Biochemist: The target is Pathogenicity locus, with this sequence: MGELQKIPGVGKATEKSLIMLGYTTIKSLKDANPAQMYEKECLMRGQHIDRCQLYVYRCAVYFASTENPEPEKLKWWYWKD

The starting minibinder has this sequence: GPYRSLYGYEITEKDEEEAQSVVEEAEREGLKSRRALRRLIRAYRRGDVKLLRRVINVLHEKYGVDLPIKDQSAKMLREYIAEQIKEIASQ

Structural biologist: All the structures and effects on binding we discuss are computed predictions, not laboratory measurements.

Biochemist: The first variant is L67W. What does the binder's Leu67 touch, and how does tryptophan fare there?

Structural biologist: Leu67 sits in a loop and only grazes the target's Asp50 and Cys52. The mutation is predicted to diminish binding. The model cannot place this variant reliably, so I can only suggest that the large ring is hard to accommodate.

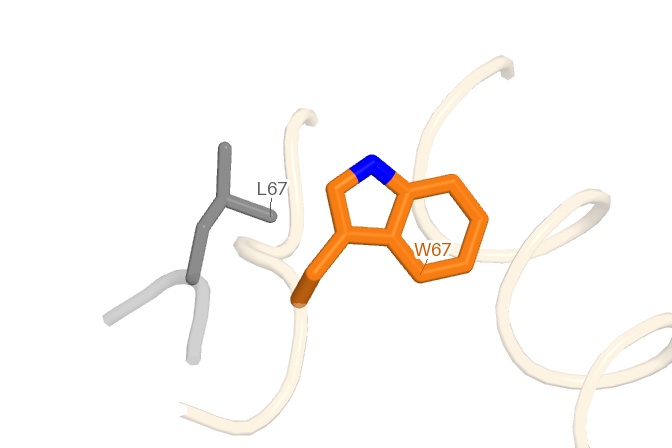
Close-up of L67W, with the old side chain gray and the new one orange; target residues, in views that include them, are blue. Throughout, dashed lines are the polar contacts of just the one model drawn; the text goes by what most predictions agree on, which may be fewer bonds.

Biochemist: What about Y80W?

Structural biologist: Tyr80, in the binder's fourth helix, rests against the target's Trp76 and Trp77. With tryptophan, predicted binding is greatly reduced. No dependable arrangement of the complex emerges, and the larger double ring may fit poorly against that pair.

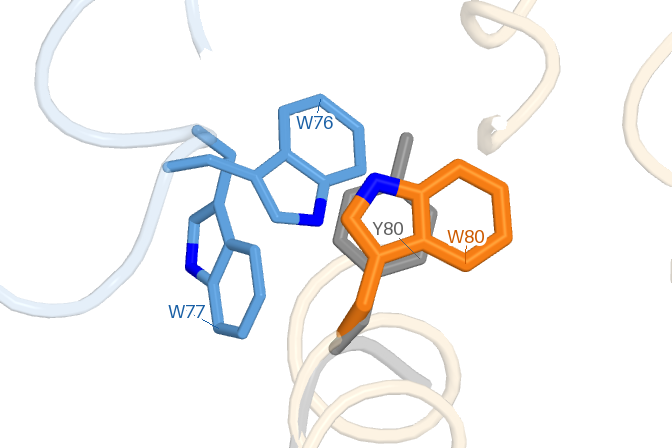
Y80W, shown with the target's Trp76 and Trp77.

Biochemist: How does P68I do?

Structural biologist: The binder's Pro68 is a loop residue lying against the target's Trp76. By the model, this variant is much less likely to bind, and its placement is uncertain. Proline restricts the backbone, so it probably shapes the loop as well as supplying a contact.

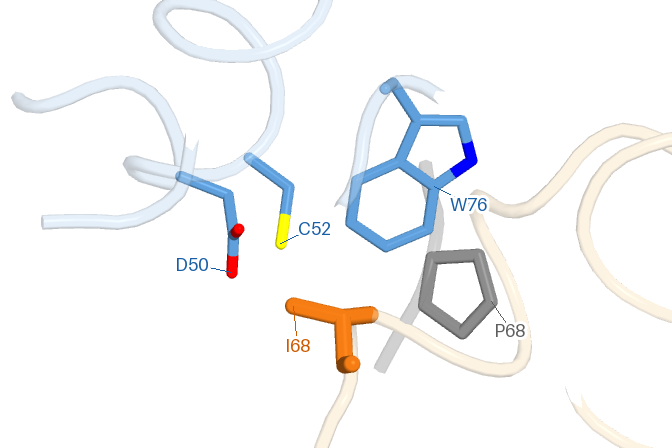
P68I, with target residues Asp50, Cys52 and Trp76.

Biochemist: And its neighbor, with I69L?

Structural biologist: Ile69, in the same loop, contacts the target's Cys52 and Gln53. Leucine is predicted to boost binding greatly, and this variant becomes the current lead. Leu69 keeps both contacts and also reaches the target's Asp50 and Val56. The two side chains are the same size, but leucine branches farther from the backbone, which may suit this patch better.

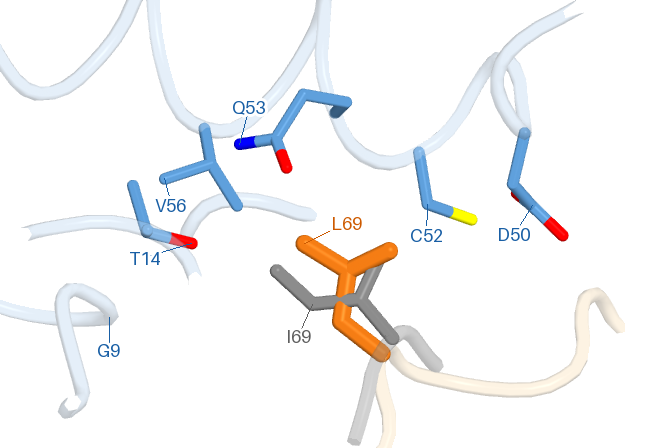
I69L among target residues including Asp50, Cys52, Gln53 and Val56.

Biochemist: With Leu69 in place, what does E83D do?

Structural biologist: Glu83, in the fourth helix, forms a salt bridge with the target's Lys75 and a hydrogen bond to its Trp77, and leans on both. The target's Glu72, also negative, is close by. Predicted binding is improved, so E83D joins the current lead. Asp83 no longer lies snugly against Lys75, but retains the salt bridge and both Trp77 interactions, and remains near Glu72. The shorter chain may lose less freedom in making those bonds.

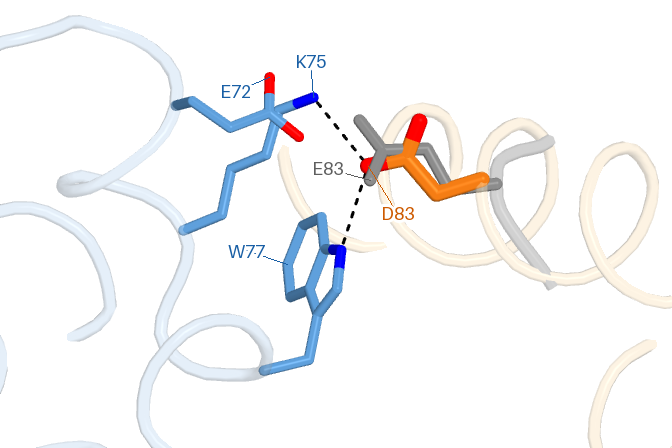
E83D beside the target's Glu72, Lys75 and Trp77.

Biochemist: What happens with Y80V?

Structural biologist: Valine replaces the ring that meets the target's Trp76 and Trp77. This is predicted to diminish binding sharply. The model finds no convincing complex, perhaps because valine is too short to cover the tryptophans and is also a poor helix former.

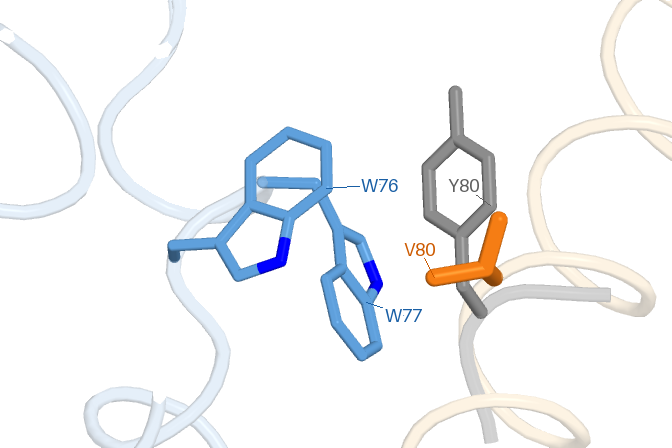
Y80V, with Trp76 and Trp77 of the target.

Biochemist: Where does D71S act?

Structural biologist: In the binder's loop. Asp71 hydrogen bonds to the target backbone at Gly11, Ala13 and Thr14, and to the Thr14 side chain. Serine leaves predicted binding greatly reduced. It only brushes Ala13 and Thr14, and the hydrogen bonds are gone. A target helix begins here, and the exposed backbone NH groups at such a site likely favor a negative carboxylate over a short, neutral hydroxyl.

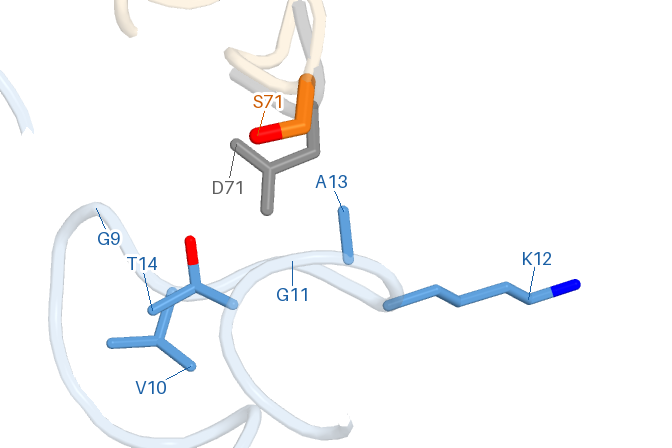
D71S and the target stretch from Gly9 to Thr14.

Biochemist: How about N57E?

Structural biologist: Asn57, in the binder's third helix, has no consistent contact with the target. The variant is more likely to bind, by the model, so the current lead now carries N57E/I69L/E83D. Glu57 makes no lasting contact either, so the interface doesn't explain the gain. Glutamate generally suits helices better than asparagine, which might help.

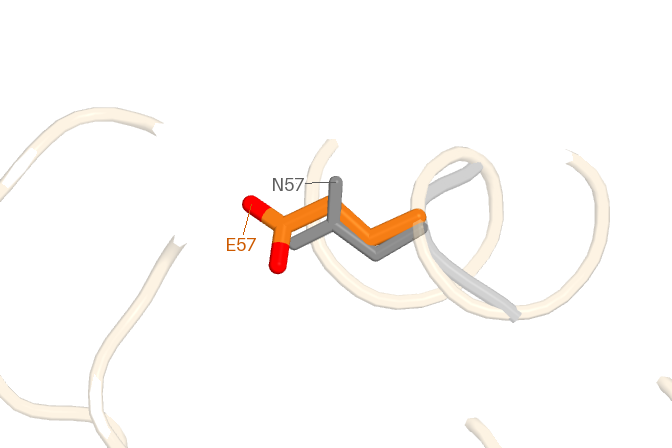
The N57E mutation in the binder.

Biochemist: What does the model make of D71T?

Structural biologist: This replaces the aspartate bonded to the target's Gly11, Ala13 and Thr14. Predicted binding is reduced by a wide margin, and the binder has no reliable placement. Like serine, threonine offers a hydroxyl, which apparently cannot stand in for the carboxylate.

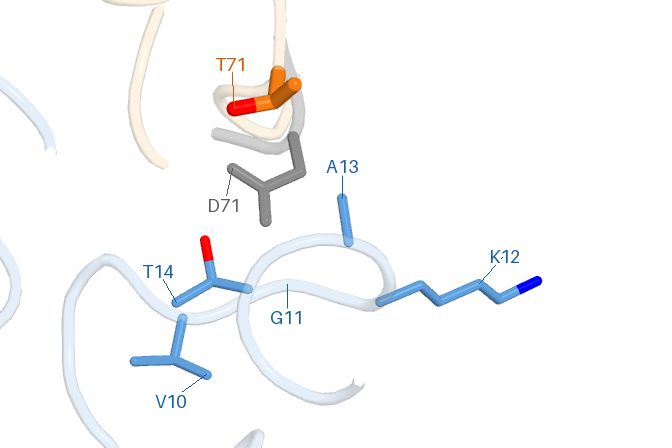
D71T, with target residues Val10 through Thr14.

Biochemist: And D83L?

Structural biologist: The binder's Asp83 pairs with the target's Lys75 and hydrogen bonds to Trp77, near Glu72. Leucine is predicted to diminish binding strongly. It still touches Trp77 but makes neither polar bond, and the binder's Leu69 also loses contact with the target's Asp50. Those bonds seem to be worth more than any relief from repulsion by Glu72.

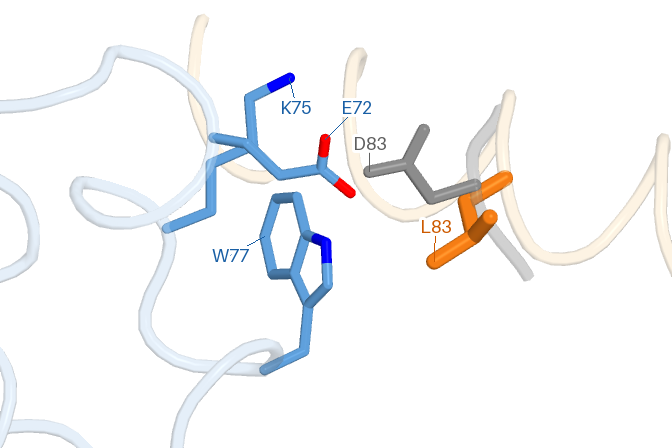
D83L, with Glu72, Lys75 and Trp77 of the target.

Biochemist: How does Y80F compare with the current lead?

Structural biologist: It removes just the hydroxyl from the ring lying on the target's Trp76 and Trp77. The model rates it less likely to bind. Phe80 still meets both tryptophans, so the contacts leave the loss unexplained. The hydroxyl seems to contribute, though no hydrogen bond from it to the target is evident.

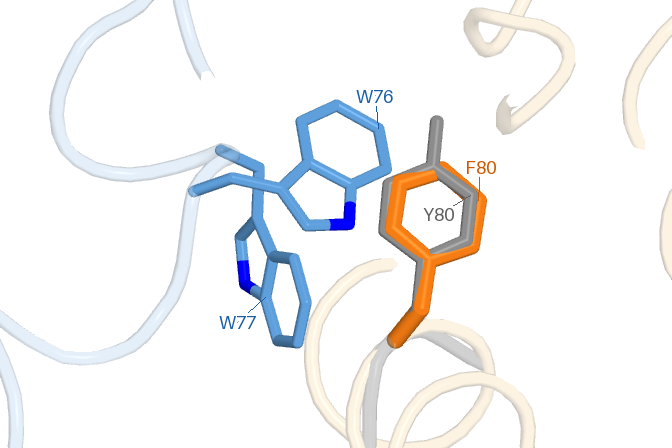
Y80F next to the target's Trp76 and Trp77.

Biochemist: What about D71W?

Structural biologist: Asp71 nestles against the target's Gly11 and Ala13 while bonding to them and to Thr14. With tryptophan, the model finds binding far less likely and settles on no trustworthy complex. The bulky ring lacks the carboxylate's hydrogen bond acceptors and probably crowds the start of that helix.

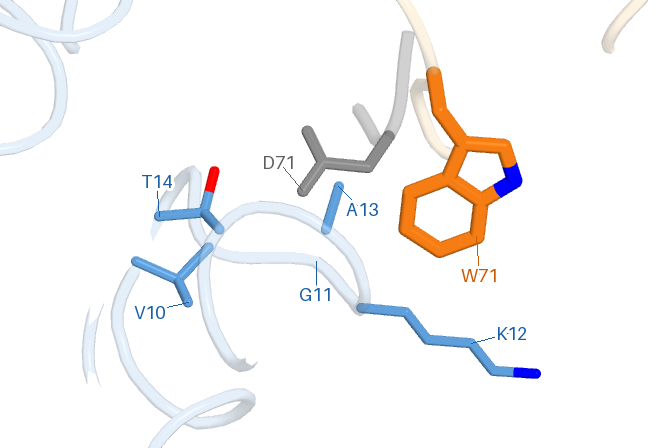
D71W and the target segment from Val10 to Thr14.

Biochemist: What comes of Q72N?

Structural biologist: Gln72, in the binder's loop, touches the target's Gly9 and hydrogen bonds both to that residue's backbone and to Trp76. The mutation is predicted to diminish binding severely. Asn72 holds no stable contact, the binder shifts position, and its Met76 comes away from the target's Trp76. One methylene shorter, the amide likely cannot bridge these two parts of the target.

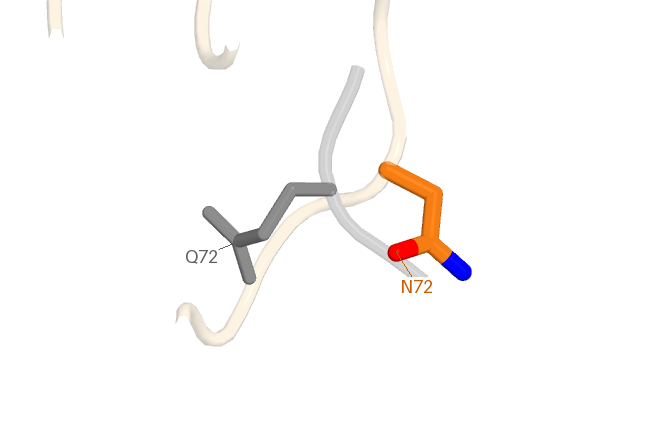
The Q72N mutation in the binder.

Biochemist: And L69Q?

Structural biologist: In the current lead, Leu69 sits against the target's Asp50, Cys52 and Gln53. Predicted binding is reduced with glutamine, which only skims those three residues. A flexible, polar side chain probably fills this spot less well than a branched, nonpolar one.

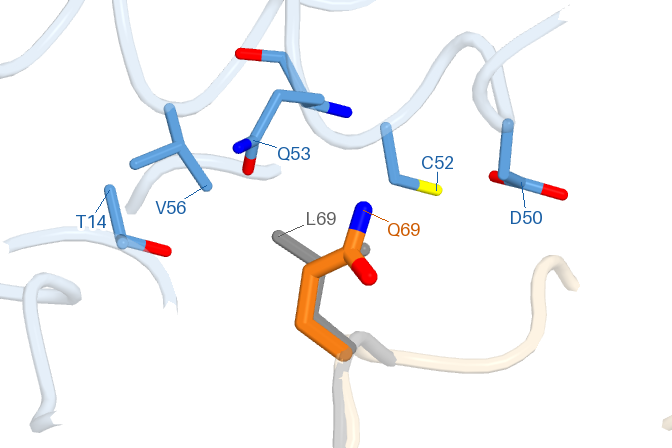
L69Q among the target's Thr14, Asp50, Cys52, Gln53 and Val56.

Biochemist: How does Y80E fare?

Structural biologist: Here an acid replaces the tyrosine facing the target's Trp76 and Trp77. The variant is much less likely to bind, according to the model, which leaves its position unresolved. Glutamate has no broad ring surface, and its charge would presumably be costly to bury against the tryptophans.

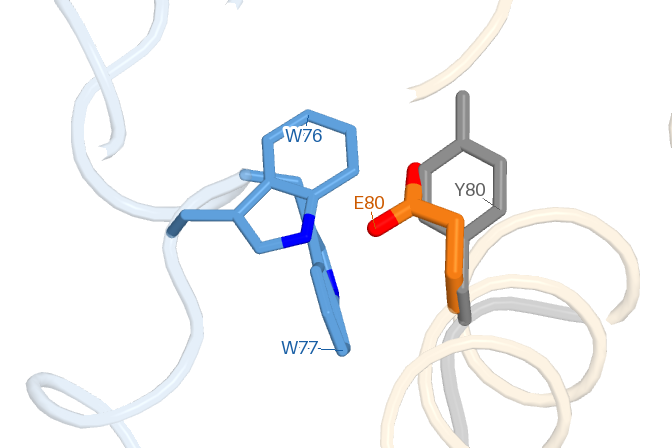
Y80E, with target residues Trp76 and Trp77.

Biochemist: What does L67Y do?

Structural biologist: The binder's Leu67 makes only glancing contact with the target's Asp50 and Cys52. Tyrosine is predicted to diminish binding. It retains just a light touch on Cys52. As with tryptophan here, the aromatic ring seems to add bulk without a useful interaction.

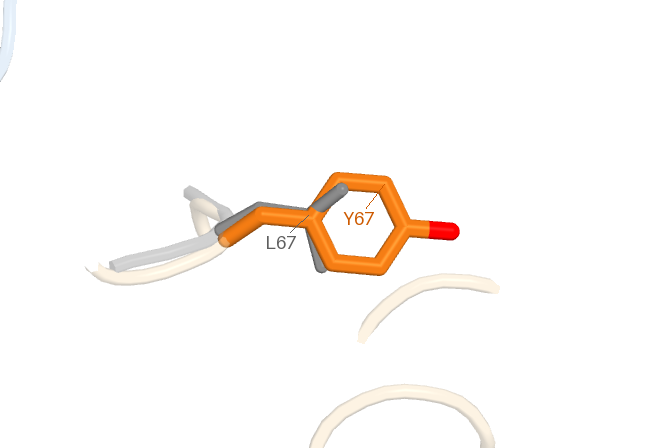
The L67Y mutation in the binder.

Biochemist: Which design ranks best overall?

Structural biologist: The one carrying N57E/I69L/E83D. Its predicted binding is greatly improved over the start, and its interface is modelled with confidence. Its sequence is: GPYRSLYGYEITEKDEEEAQSVVEEAEREGLKSRRALRRLIRAYRRGDVKLLRRVIEVLHEKYGVDLPLKDQSAKMLREYIADQIKEIASQ

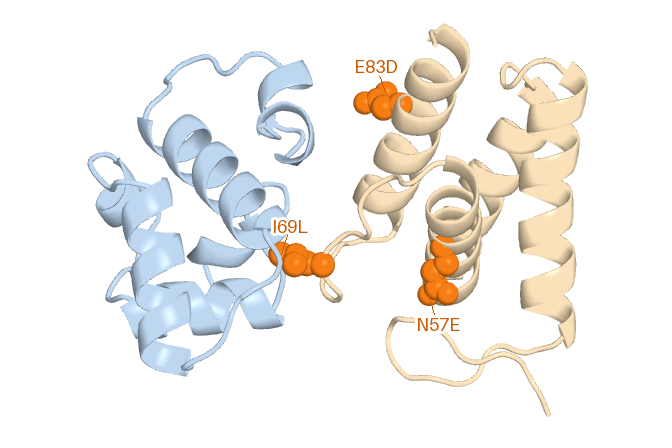
The whole final complex, with the target pale blue, the binder pale orange and the N57E/I69L/E83D side chains as orange spheres.

Biochemist: So what does this target want from a binder?

Structural biologist: The predictions favor a closely fitted loop working with a helix. In the binder's loop, they favor aspartate at 71 for the target backbone at Gly11, Ala13 and Thr14, and glutamine at 72 to span Gly9 and Trp76. Proline at 68 suits the target's Trp76, while leucine at 69 suits the patch around Cys52 and Gln53. The binder's Asp66 adds a salt bridge to the target's Lys80, though no variant tests it.

In the fourth helix, they favor tyrosine at 80 against the target's Trp76 and Trp77, and an acid at 83, preferably aspartate, for Lys75 and Trp77. The binder's Met76 and Glu79 also line this tryptophan patch, but are untested. Glutamate is preferred to asparagine at 57, without a direct contact.

The predictions argue against aromatic bulk at 67, glutamine at 69, losing the carboxylate at 71 or 83, shortening Gln72, and replacing Pro68 or Tyr80. Even conservative mutations need individual judgment, since removing one methylene improves predicted binding at 83 and greatly reduces it at 72.